# Substitutions in a nanobody against the iron donor protein CyaY

The target, CyaY from Pseudomonadota: MIESDFLQLTEKTFEEAEAFADANYPNSDSYREGNVLTIELEDGPSVVINRQEAMQEMWLAAPSGGFHFKHDADGSLRCTRDGVLFETYLQRALEGR

The starting nanobody: QVQLQESGGGLVQPGGSLRLSCTASESKVLILTEGWYRQISGKERELVARIRVPRGKIDYSDSVKGRFTITRDNTKNTVYLQMNSLKRGDTAVYYCNAKVVDDSQFRDIWGQGTQVTVSS

The two are predicted to dock like this:
Amino acid sequence: MIESDFLQLTEKTFEEAEAFADANYPNSDSYREGNVLTIELEDGPSVVINRQEAMQEMWLAAPSGGFHFKHDADGSLRCTRDGVLFETYLQRALEGR
Amino acid sequence: QVQLQESGGGLVQPGGSLRLSCTASESKVLILTEGWYRQISGKERELVARIRVPRGKIDYSDSVKGRFTITRDNTKNTVYLQMNSLKRGDTAVYYCNAKVVDDSQFRDIWGQGTQVTVSS
């Protein structure tokens, strides 16, 4: 993938993650610094999204573990281990699963 | 890589005060929380106070709320625990803790512990 396309797609992924957290977890606190977005739930887990530019991956840290994501040929961001969408993993992490 | 150094423990009379400090070594890991746990003899380690670094939200255990204050000095990379109105039940080893993200996984980093003894 061209690096500029990766950066554009992942920037939108960050924006969508912030919007999802704001809409569904209004008491959460989201903080973005460079390649790192941290979402803290008021009485729940922290979730960290880390863009790994050199590997062209997005990484998700959740209490259940760490997960790595790459874009497929259609531009969908999928877990390198099981092919599940990033958005599904983000939702699970925020729900405590 | 990250190392935590506690100081400030000791012997104090009931009603007295102590200030603990915890300094983190320079590090490339992302720090999510910093705080203090304690282990009272014969019991499991328990949370005392914690700062959630991104926004600075503070959690206190009910047993210390109103008596202990946690603060952070960003210029010194140091977290402090001001312990006032100490009781015999506060006698414990106090451990500094940082929760970090390393290689997309959460890890807990612990200091060596400092003894606080409240006795007349």

The site lay mostly on CyaY's β-strands, where hydrophobic V36, V48, W59 and A61 were accompanied by acidic D29 and E40. The nanobody's CDR1 loop met the two valines, CDR2 faced the acidic residues, and CDR3 reached target residues from S46 to H68.

Numbering is sequential along each chain rather than by an antibody scheme, and residues are the nanobody's unless assigned to the target. Every structure and binding outcome here was computed, not measured.

## R to L at position 52

With R to L at position 52, the prediction was for worse binding. R52 in CDR2 had rested against target E40, whereas the leucine variant could not be placed reliably. Losing a positive charge beside a carboxylate may have contributed. The starting sequence remained the working design.

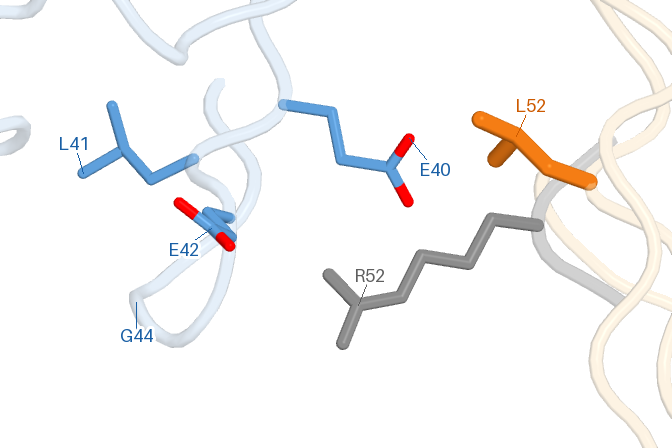
R to L at position 52, with the old side chain gray, the new one orange, and target E40, L41, E42 and G44 blue. In every panel, a dashed line is a polar contact in that particular model; the text goes by what most predictions agree on, which may be fewer bonds.

## F to M at position 106

Given F to M at position 106, the variant was expected to bind far better, and it became the working design. In CDR3, phenylalanine had contacted target S46, A61, A62 and P63; methionine kept the last three. Elsewhere, R55 stopped packing against target D29. Those losses do not explain the gain, though a flexible side chain may have fitted more easily than a rigid ring.

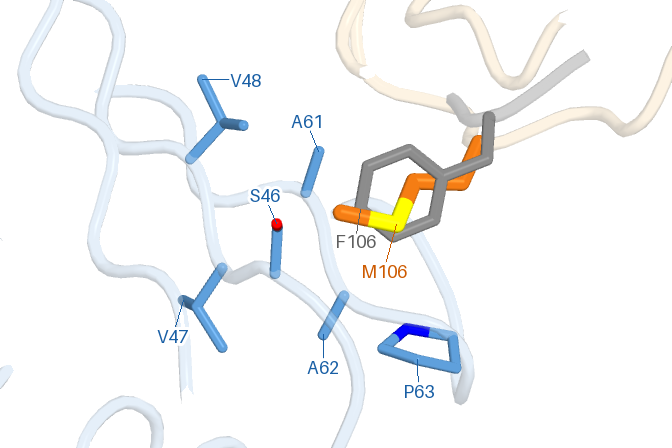
F to M at position 106, with target S46, V47, V48, A61, A62 and P63.

## I to Y at position 31

Making I to Y at position 31 left predicted binding about where it was. Neither side chain at this CDR1 position made a consistent contact with CyaY, which probably explains the indifference. The working design kept isoleucine.

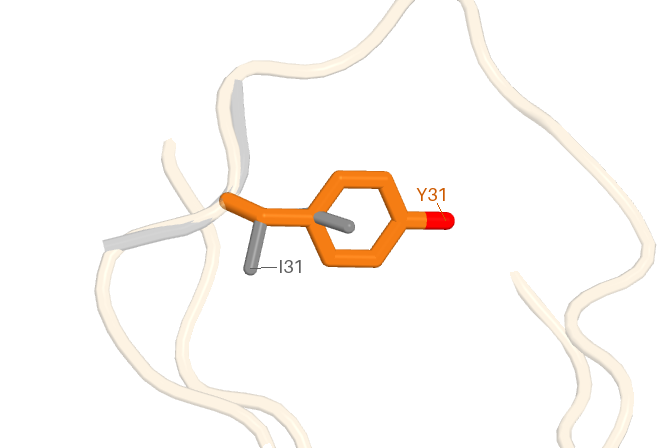
I to Y at position 31, with no target residue near enough to draw.

## R to K at position 52

The variant with R to K at position 52 bound worse, according to the prediction. In the working design, arginine lay against target E40 and hydrogen-bonded to the backbone of target L41. Lysine kept only the E40 contact, suggesting that charge alone could not replace the reach and bonding geometry of the guanidinium group. Arginine stayed.

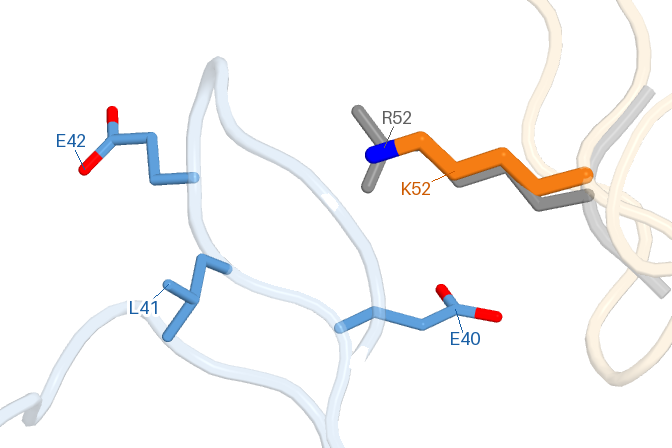
R to K at position 52, with target E40, L41 and E42.

## R to N at position 55

The variant carrying R to N at position 55 showed sharply reduced predicted binding and was dropped. R55 had formed a salt bridge with target D29 and leaned on target Y31. With asparagine, no dependable binding arrangement emerged, plausibly because a short, neutral amide cannot supply that ion pair.

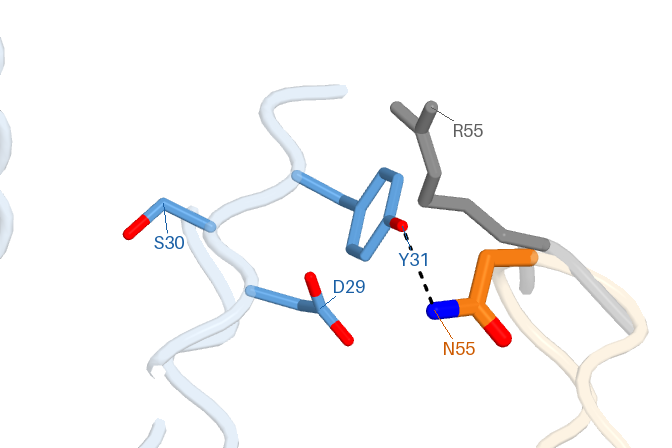
R to N at position 55, with target D29, S30 and Y31.

## V to I at position 101 and S to Y at position 104

Once V to I at position 101 and S to Y at position 104 were introduced, modelled binding was much weaker. V101 had sat against target V48 and A61, while S104 touched target W59 and G66 and hydrogen-bonded to target H68. The variant's placement was uncertain. Either larger side chain could have crowded the interface, and neither was kept.

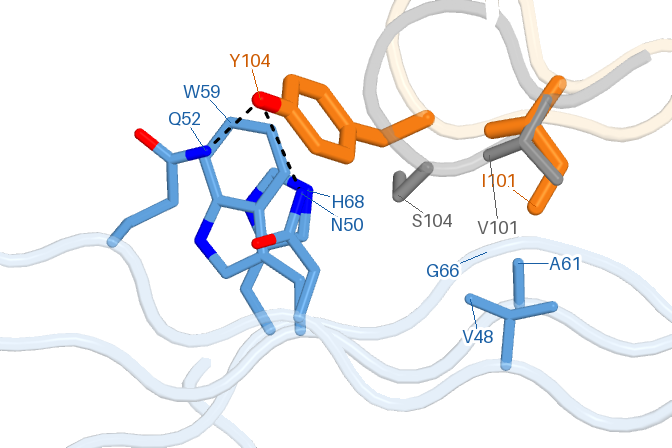
V to I at position 101 and S to Y at position 104, with target residues including V48, W59, A61, G66 and H68.

## L to F at position 32 and R to L at position 52

For L to F at position 32 with R to L at position 52, the computed result was far worse binding. L32 had contacted target V48, and R52 target E40 and L41, but the variant had no convincing fit and was discarded. Leucine at 52 had already fared poorly alone, so phenylalanine cannot be assigned the blame.

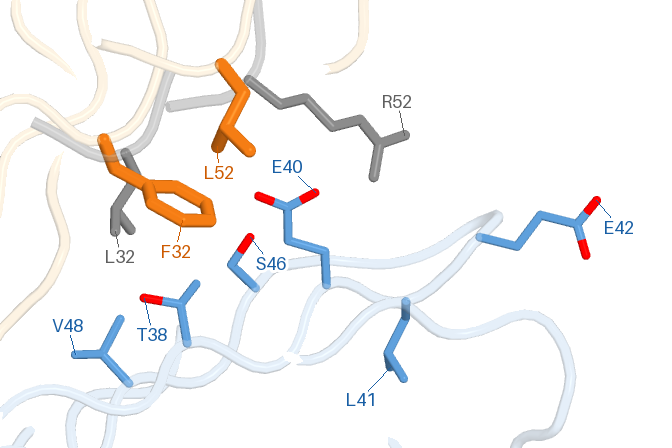
L to F at position 32 and R to L at position 52, overlaid on the earlier design's pose near target T38, E40, L41 and V48.

## D to G at position 103

Given D to G at position 103, the variant was expected to surpass the working design in binding, and replaced it. Aspartate had pressed against target W59; glycine only grazed target N50 and W59, while R55 regained its packing against target D29. Removing a charge beside an aromatic ring, or allowing CDR3 more backbone freedom, may have helped.

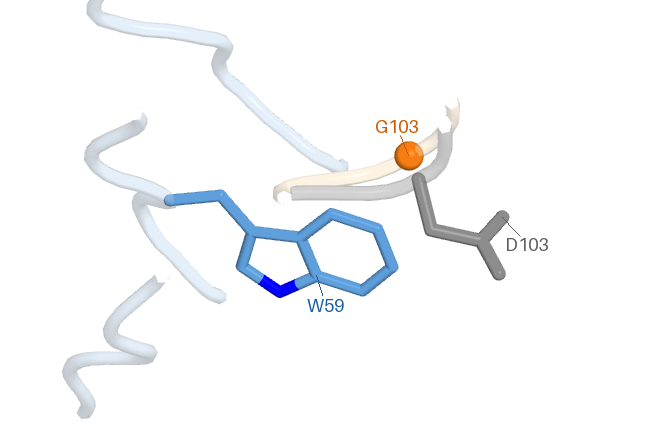
D to G at position 103, with target W59.

## L to Y at position 30 and V to Y at position 100

Making L to Y at position 30 and V to Y at position 100 raised predicted binding, and both were carried forward. In the working design, L30 had touched target V48. Y30 covered target V36 and V48 and hydrogen-bonded to target T38, a mixed surface suited to a ring with a hydroxyl. R55 again lost its packing against target D29.

Position 100 had no persistent target contact before or after. That makes Y30 the likelier contributor, but this pair did not separate the two.

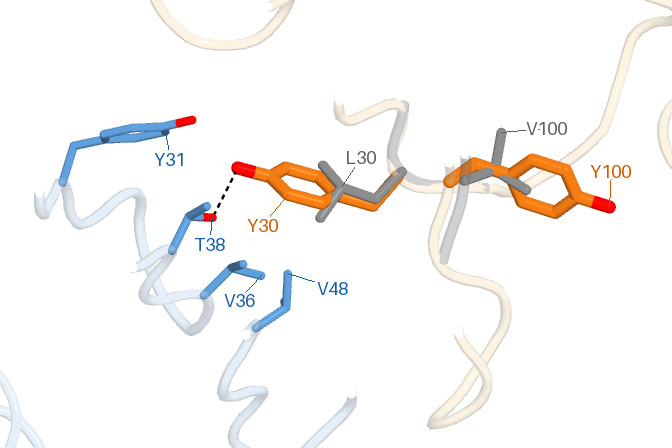
L to Y at position 30 and V to Y at position 100, with target Y31, V36, T38 and V48.

## R to G at position 52

The variant with R to G at position 52 bound far worse in the prediction and was set aside. By now R52 only brushed target E40 and L41, yet glycine left the complex without a well-defined arrangement. Such light contacts do not explain so large a loss; arginine may also have supported the shape of CDR2.

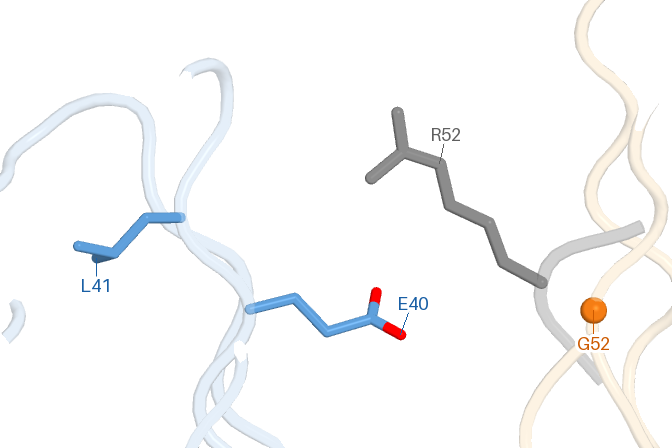
R to G at position 52, overlaid on the earlier design's pose, with target E40 and L41.

## L to H at position 32 and R to Y at position 55

Combining L to H at position 32 with R to Y at position 55 gave greatly reduced predicted binding. L32 had met target V48, and R55 target D29 and Y31; the variant could not be positioned with confidence. A polar ring beside valine and the loss of a salt bridge were both plausible costs. Neither substitution was retained.

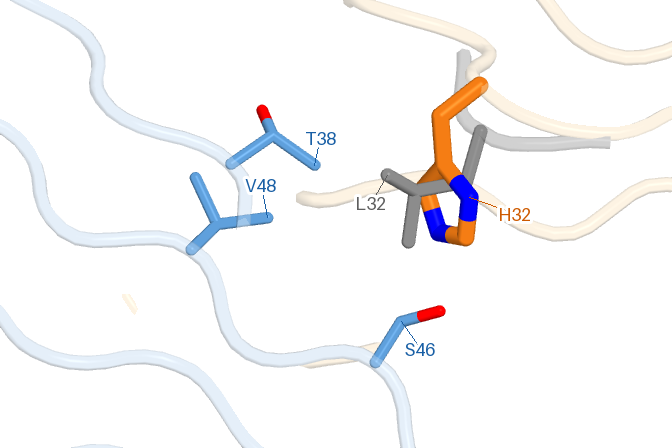
L to H at position 32, overlaid on the earlier design's pose, with target T38, S46 and V48.

## P to L at position 54 and M to Y at position 106

Once P to L at position 54 and M to Y at position 106 were in place, the nanobody was predicted to bind much as before. L54 kept proline's contact with target Y31 and added target T38. Y106 held target A62 and P63 but lost A61, and S104 lost target G66. The effects may have cancelled or each been small. The working design was unchanged.

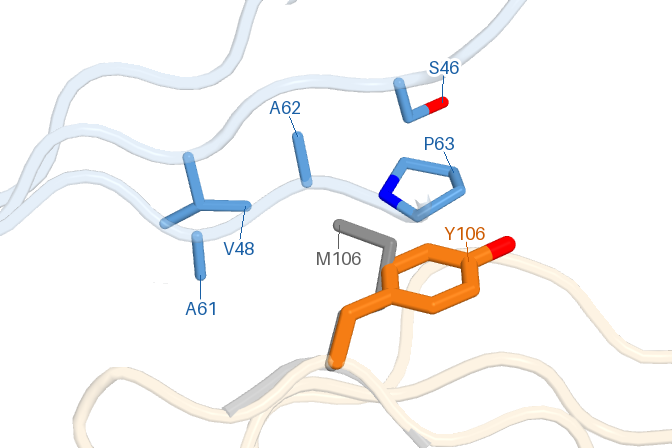
M to Y at position 106, with target S46, V48, A61, A62 and P63.

## Y to N at position 30

For Y to N at position 30, the prediction was weaker binding, so tyrosine stayed. Asparagine only skimmed target V36 and V48 and lacked the hydrogen bond to target T38. It was probably too short and polar to do the ring's work.

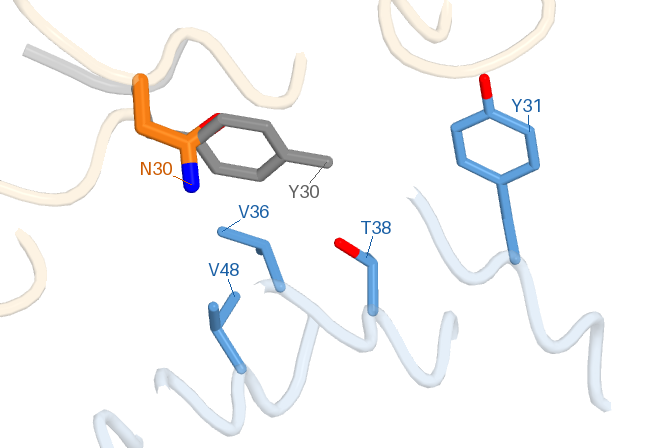
Y to N at position 30, with target Y31, V36, T38 and V48.

## Y to D at position 30

Given Y to D at position 30, binding was expected to fall far short of the working design's. Aspartate sustained none of tyrosine's contacts with target V36, V48 and T38, and was rejected. Since it resembles asparagine in size, the larger loss suggests an added penalty for charge beside the valines.

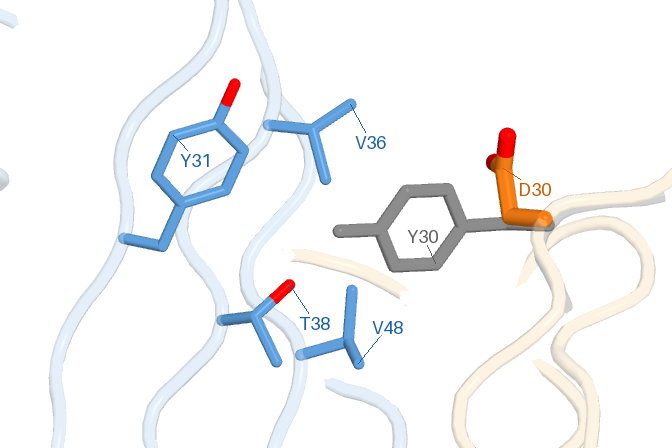
Y to D at position 30, with target Y31, V36, T38 and V48.

## L to Q at position 32 and G to W at position 103

Making L to Q at position 32 and G to W at position 103 lowered predicted binding steeply, and neither was kept. L32 had lain against target V48 and G103 had just reached target W59, but the variant's orientation was unresolved. Added polarity at 32, bulk at 103, or both could have been responsible.

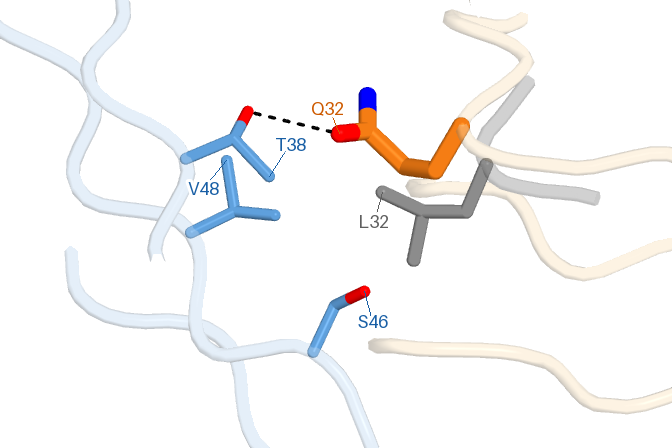
L to Q at position 32, with target T38, S46 and V48.

## K to R at position 57 and V to K at position 101

The variant with K to R at position 57 and V to K at position 101 bound far worse, as modelled, and was not adopted. No trustworthy placement emerged. K57 had made no stable target contact, whereas V101 had nestled against target V48 and A61. Charge on that hydrophobic patch was the likelier cause, although it was not tested alone.

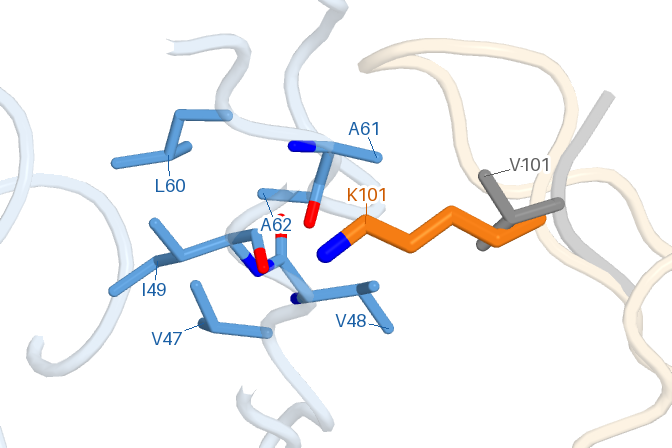
V to K at position 101, overlaid on the earlier design's pose, with target V47, V48, I49, L60, A61 and A62.

## The final design and what CyaY favors

The best design overall: QVQLQESGGGLVQPGGSLRLSCTASESKVYILTEGWYRQISGKERELVARIRVPRGKIDYSDSVKGRFTITRDNTKNTVYLQMNSLKRGDTAVYYCNAKYVDGSQMRDIWGQGTQVTVSS

It carried L to Y at position 30, V to Y at position 100, D to G at position 103 and F to M at position 106. It was predicted to bind far better than the start, with moderate confidence in the modelled interface.

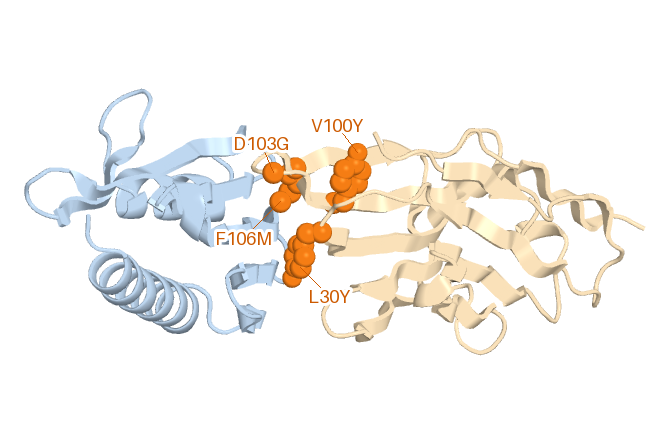
The whole final complex, with CyaY pale blue, the nanobody pale orange, and side chains that differ from the start as orange spheres.

The predictions favored uncharged cover for the target's hydrophobic patch: tyrosine at 30, spanning target V36 and V48 and bonding to T38, and methionine at 106 against target A61 to P63. Aliphatic L32 and V101 completed that cover, and small S104 bonded to target H68, though these three were only changed in pairs. Near target W59, glycine at 103 was preferred to aspartate.

On the acidic side, the predictions favored arginine at 55 for the salt bridge to target D29, and arginine at 52 despite its light final contacts. Between them, P54 rested on target Y31. The results argued against replacing either arginine or putting short polar or acidic residues at 30 and, less directly, against adding bulk or polarity at 32 and 101 or large rings at 103 and 104.